# Designing a nanobody against a Streptomyces anti-sigma factor antagonist

The target, an anti-sigma factor antagonist from Streptomyces: MTPPANPHARTRSSGRFTVVEVTGEIDLATADLLAEHLDAASRRETPDVLVDLRRVEFFDCSGLRALCRAEERARRGGGRLRLVVEGRAVRRLLVAARLTDRFPPLAEIPGEEPEFEE

The starting nanobody, numbered sequentially along the chain: QVQLQESGGGLVQPGGSLRLSCAASGRTDSTATAGWFRQAPGKGREFVASIIEISDHTDYTDSVKGRFTISRDNAKNTMYLQMNNLKPEDTATYYCARSSSLSGILKPEDYDHWGQGTQVTVSS

The predicted pose of the binder on its target:
Amino acid sequence: MTPPANPHARTRSSGRFTVVEVTGEIDLATADLLAEHLDAASRRETPDVLVDLRRVEFFDCSGLRALCRAEERARRGGGRLRLVVEGRAVRRLLVAARLTDRFPPLAEIPGEEPEFEE
Amino acid sequence: QVQLQESGGGLVQPGGSLRLSCAASGRTDSTATAGWFRQAPGKGREFVASIIEISDHTDYTDSVKGRFTISRDNAKNTMYLQMNNLKPEDTATYYCARSSSLSGILKPEDYDHWGQGTQVTVSS
């Protein structure tokens, strides 16, 4: 079941992938809005989830906690959860939290053309 | 608010073992790092061990590596320090602490909340 989009998260399909697009600021006050979409995406049978963080404006430990819980659910269901990351802020957070082995970042969604041209 | 309470300290002979517990109550959802510090008489608080709650990554000061193990039970909001092969130089008051930060976790000023301490004495 795909939750309706909210100010911080929307879920779409991309081939076999479930893509959760994340925007805005993810912190203690907003992380539940992201978690709603991550919960739904990770509970599918053999989930293959991509969390797209390329447009996120701020992301902290509360967001990481939501990602970790969803990744564990996906793995227990025989699937996986990976991150799509641009820029250094999320990468630095993953390094500081010692999560880079668990979440090796992808630069783009596999099999898609980039969505934005400047 | 987070309130921390240590237990498990005591008097032990060299080579012995103790397990310290740190029970947390109140709001704990802002904690990123938890740790143990110790303070011998006449000295400052020194870092002993830490755990990043999200990843369970642990760090230890060199003098306790291989002898001490930090762990936690998320369901009980409790952190532990298993101390094996205790030596007289491990004698100190042990404090548990929690921080909302992932970085700069080796100094006492990087921690936001502290317990009251539990005494560990290793004496022949």

All structures and binding effects here are computed predictions, not measurements.

## Round 1: S103→F

Problem: Binder S103, in CDR3, has no stable contact with the target. How does S103→F compare with the starting design?

Solution: The change is predicted to improve binding, making this design the incumbent, the best so far. F103 packs against the target's helical R92, L93 and A96, and binder E53 gains a salt bridge to target R65. The ring probably covers nonpolar surface that serine cannot reach.

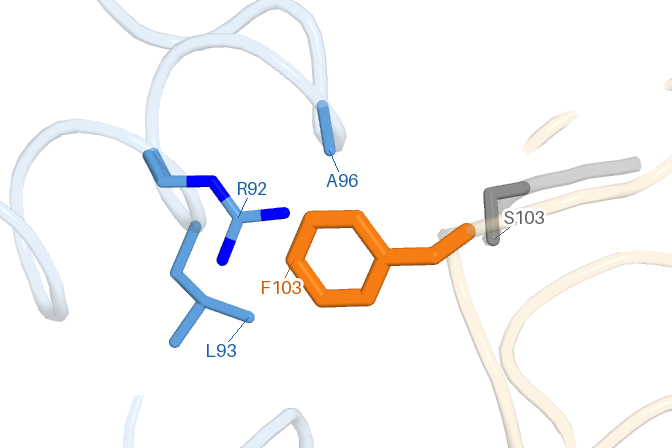
S103→F beside target R92, L93 and A96, with the old side chain gray, the new one orange and target residues blue. In every panel, a dashed line is a polar contact in that particular model; the discussion ignores those that don't recur across predictions.

## Round 2: L102→V

Problem: Binder L102, in CDR3, rests against target C61, A96 and A97. What does the shorter side chain of L102→V do?

Solution: The modelled interaction gets stronger, and V102 is carried forward. Valine touches the same residues, while the E53 salt bridge and binder I54's contact with target C68 disappear. The contacts do not explain the gain, though a compact side chain may fit these helices more comfortably.

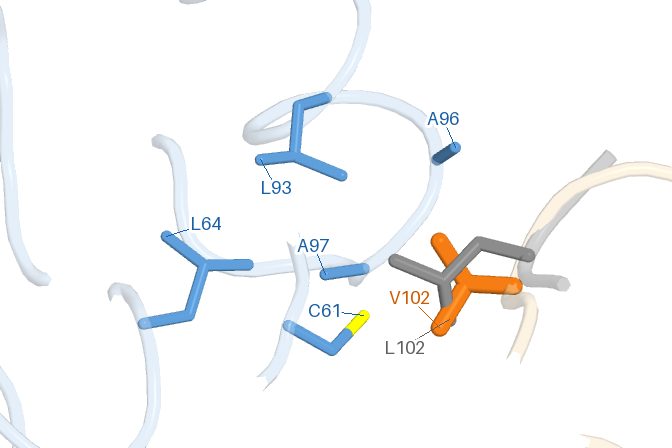
L102→V with target C61, L64, L93, A96 and A97.

## Round 3: S55→W

Problem: Binder S55, in CDR2, hydrogen-bonds to the backbone of target A97 and lies against R98 and L99. How does S55→W fare?

Solution: It is predicted to impair binding severely, so the incumbent stays. The variant cannot be placed reliably on the target. Tryptophan probably crowds the site and cannot reproduce serine's short hydrogen bond.

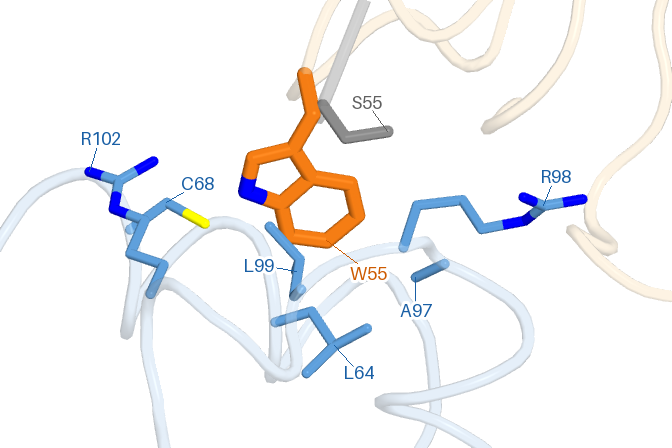
S55→W laid onto the earlier design's pose, with target L64, C68, A97, R98, L99 and R102.

## Round 4: D29→L

Problem: Binder D29, in CDR1, makes a backbone hydrogen bond to target R65. What follows from D29→L?

Solution: The change is computed to be unfavorable and is dropped. L29 keeps the hydrogen bond, so the contacts leave the result unexplained. Losing a negative charge near an arginine may contribute.

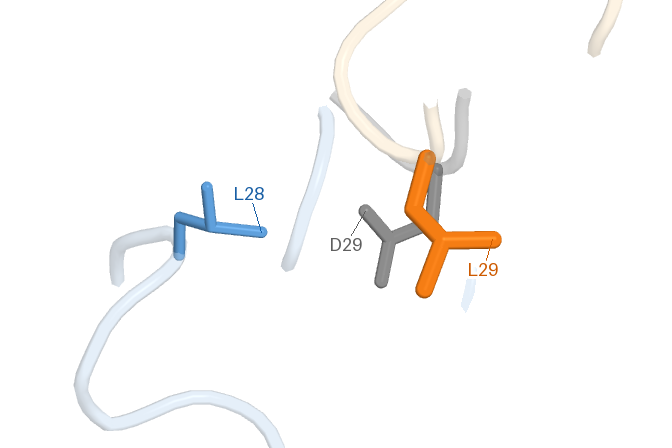
D29→L near target L28.

## Round 5: S55→G

Problem: Binder S55 bonds to the target's A97 backbone and touches R98 and L99. What happens when S55→G removes its side chain?

Solution: The modelled interaction gets much weaker, and serine stays. G55 holds no lasting contact, and binder I54 loses its packing on target R65. Since glycine cannot crowd the site, the hydroxyl itself seems to matter, although added loop flexibility could also hurt.

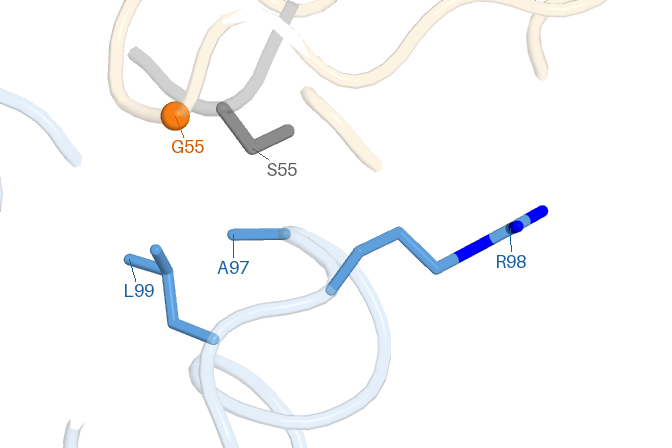
S55→G with target A97, R98 and L99.

## Round 6: I54→M and S55→N

Problem: In CDR2, binder I54 packs on target L64, R65 and L99, while S55 bonds to A97. What do I54→M and S55→N do together?

Solution: The pair is predicted to be strongly deleterious and is discarded. No dependable pose emerges. Asparagine may be too long to mimic serine, but methionine's share of the loss cannot be separated out.

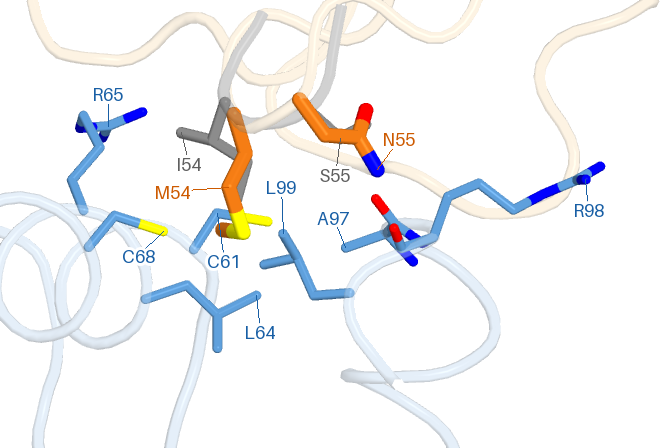
I54→M and S55→N laid onto the earlier design's pose, with target C61, L64, R65, C68, A97, R98 and L99.

## Round 7: V102→L and F103→T

Problem: Binder V102 touches target C61, A96 and A97, and F103 covers R92, L93 and A96. How do V102→L and F103→T compare with the incumbent?

Solution: They are computed to be highly unfavorable, and neither is kept. L102 retains valine's partners, but T103 only grazes A96, and binder A32 loses contact with target C61. Both changes probably cost something, since round 2 favors valine and threonine cannot span the ring's patch.

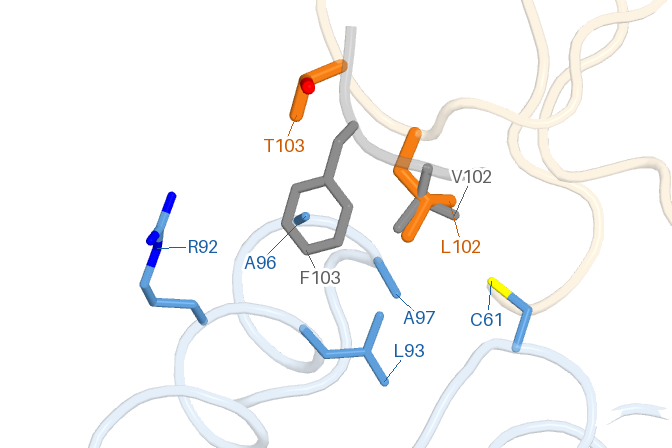
V102→L and F103→T with target C61, R92, L93, A96 and A97.

## Round 8: T31→I and A32→W

Problem: In CDR1, binder T31 makes a backbone hydrogen bond to target R65, and A32 touches C61. What is the effect of T31→I with A32→W?

Solution: The pair is predicted to be beneficial, and both changes join the incumbent. I31 has no persistent contact, while W32 spreads over the target's helical C61, S62 and R65. Binder I54 trades target R65 for C61, and binder D59 gains a salt bridge to target R98. The broad indole ring plausibly helps by covering more of the helix, but neither change is tested alone.

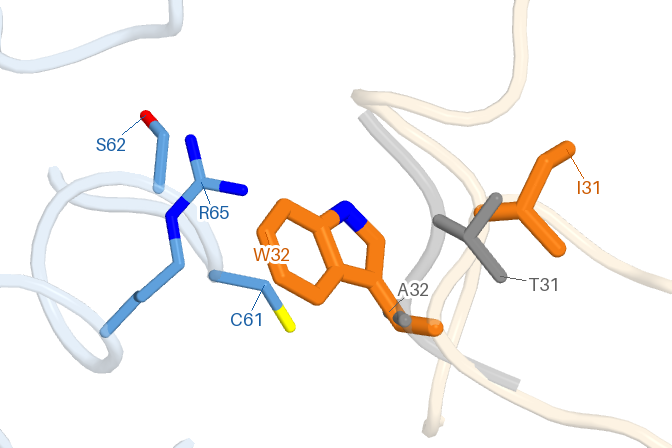
A32→W and T31→I with target C61, S62 and R65.

## Round 9: E53→L and I54→V

Problem: In CDR2, binder E53 now has no steady partner, and I54 packs on target C61 and L64. What comes of E53→L with I54→V?

Solution: Together they are predicted to improve binding, giving a new incumbent. L53 also lacks a steady partner, and V54 lies against L64 and R65. Valine may fit better beside W32, or removing an unpaired charge may help. The contacts do not settle which.

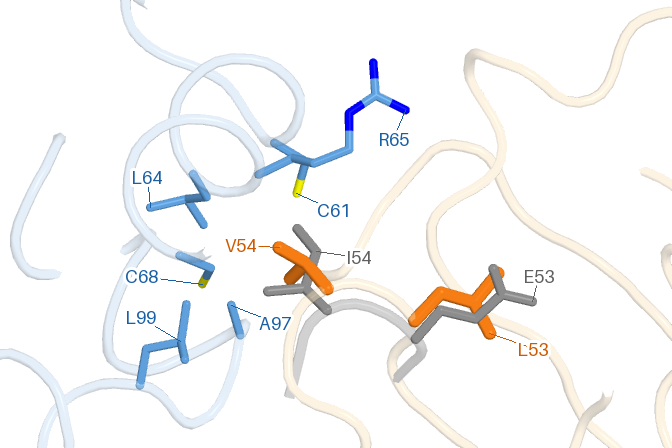
I54→V and E53→L with target C61, L64, R65, C68, A97 and L99.

## Round 10: S30→D and L106→K

Problem: Binder S30, in CDR1, brushes target L28, and binder L106, in CDR3, has no stable contact. What do S30→D and L106→K do?

Solution: The pair is predicted to be roughly neutral, so the incumbent stands. D30 still only brushes L28, and K106 finds no partner. Both charges probably remain exposed to solvent.

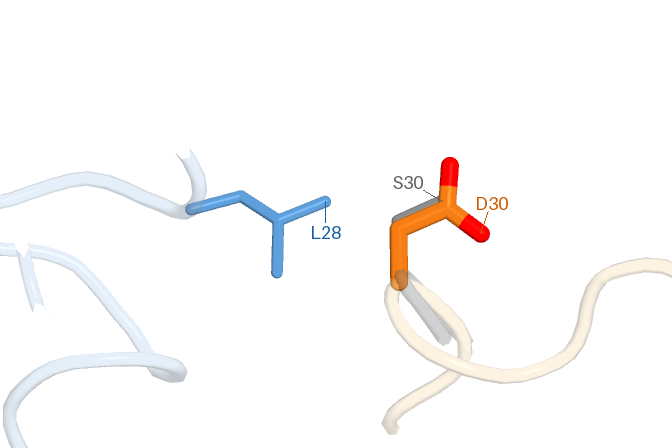
S30→D near target L28.

## Round 11: F103→G

Problem: Binder F103 lies across target R92, L93 and A96. How does the design respond to F103→G?

Solution: Predicted binding is greatly impaired, and phenylalanine is retained. G103 makes only a faint contact with A96. Together with the serine and threonine variants, this suggests that the patch needs a large nonpolar side chain.

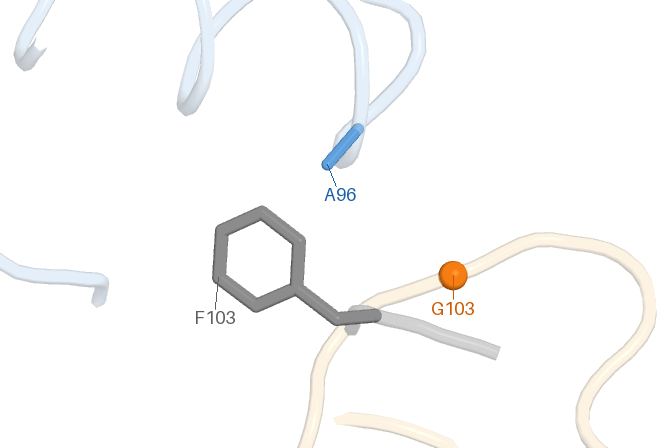
F103→G beside target A96, with the old binder laid onto the new pose.

## Round 12: I105→T

Problem: Binder I105, in CDR3, makes a glancing contact with target R98. What does the more polar side chain of I105→T bring?

Solution: The modelled interaction is essentially unchanged, and the change is not adopted. T105 has no regular contact, and binder V54 loses its packing on target L64. Position 105 seems too peripheral for this substitution to matter.

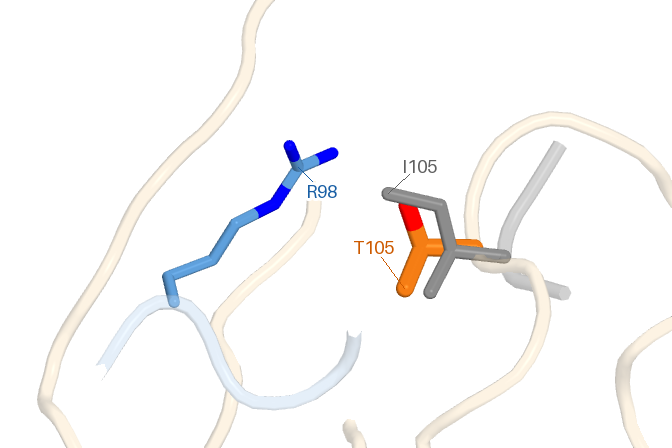
I105→T near target R98.

## Round 13: H57→D

Problem: Binder H57, in CDR2, both hydrogen-bonds to and packs on R98, in a target loop. How does H57→D fare?

Solution: The change is computed to be unfavorable, so histidine stays. D57 packs on R98 and forms a salt bridge with it. Binder I52 also reaches R98, while V54 loses target L64. Because binder D59 already pairs with R98 in the incumbent, another acid may add too little to replace histidine's ring and hydrogen bond.

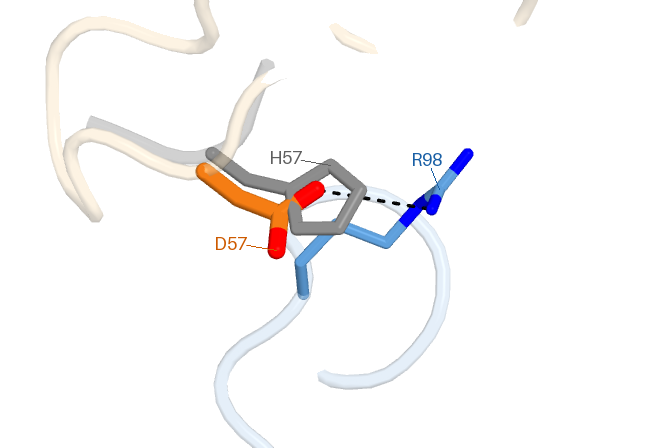
H57→D with target R98.

## Round 14: V102→Y

Problem: Binder V102 sits against target C61, A96 and A97. What happens with the aromatic side chain of V102→Y?

Solution: The modelled interaction gets far weaker, and valine is kept. The complex has no trustworthy pose. With valine also favored over leucine, the likely reason is limited room against these helices.

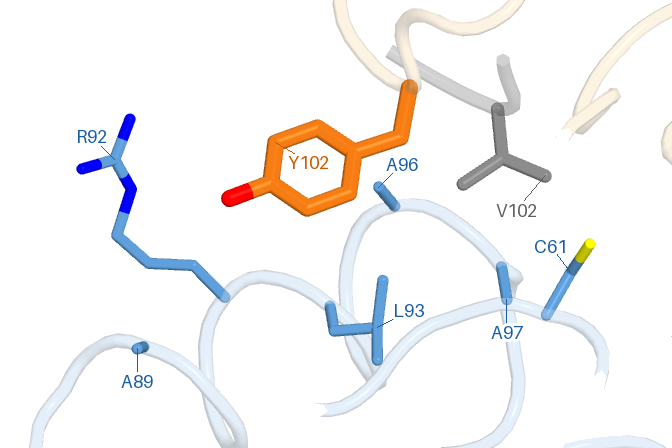
V102→Y with target C61, A89, R92, L93, A96 and A97.

## Round 15: S55→I and H57→Y

Problem: Binder S55 bonds to the target's A97 backbone and touches L99, while H57 engages R98. What do S55→I and H57→Y do together?

Solution: The pair is predicted to be strongly deleterious, leaving the incumbent in place. The binder's placement becomes uncertain. Isoleucine lacks a hydroxyl, and its involvement would fit the other results at 55, but tyrosine's own effect is unknown.

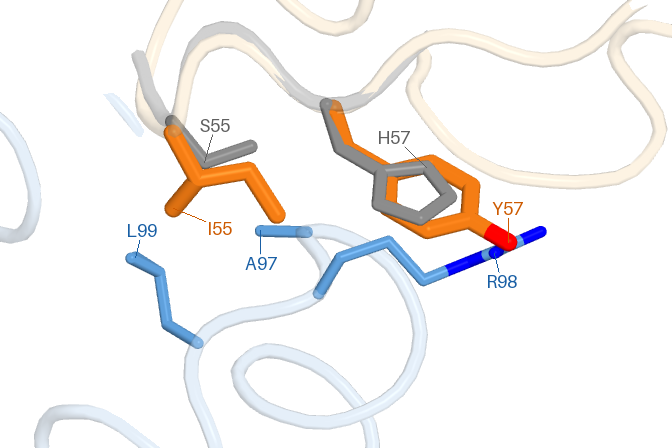
S55→I and H57→Y laid onto the earlier design's pose, with target A97, R98 and L99.

## The final design

The best design overall comes from round 9 and carries T31→I, A32→W, E53→L, I54→V, L102→V and S103→F. It is predicted to bind far better than the start, with a confidently modelled interface.

Its sequence: QVQLQESGGGLVQPGGSLRLSCAASGRTDSIWTAGWFRQAPGKGREFVASIILVSDHTDYTDSVKGRFTISRDNAKNTMYLQMNNLKPEDTATYYCARSSSVFGILKPEDYDHWGQGTQVTVSS

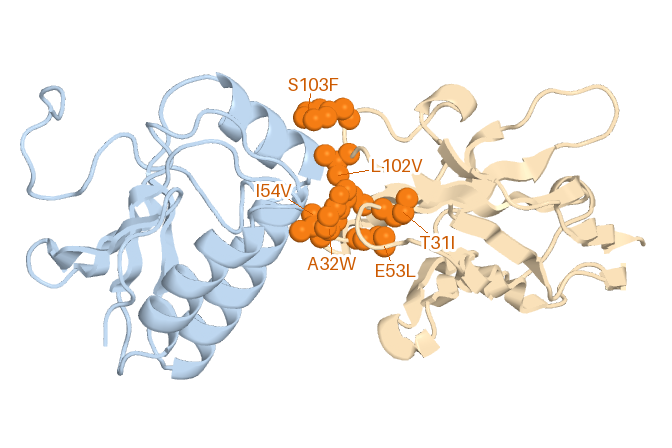
The final complex, with the target pale blue, the binder pale orange and side chains that differ from the start as orange spheres.

## What this target wants from a binder

The predictions favor nonpolar side chains sized to their sites on the target's helices. Binder 103 suits a large ring over target R92, L93 and A96, whereas 102 suits compact valine against C61, A96 and A97. Binder W32 covers target C61, S62 and R65, and V54 meets L64 and R65, though each arrives with a second change. Binder I52 adds packing on target A97.

Around target A97 to L99, the predictions favor specific polar contacts: serine at binder 55 for the A97 backbone, and histidine at 57 for R98, with D59 supplying a salt bridge. Aspartate is also preferred to leucine at binder 29, which ends up against target L28. Binder positions 30, 105 and 106 appear tolerant of the changes tried.

The predictions argue against replacing S55, enlarging 102, shrinking 103, or giving up H57 for another salt bridge.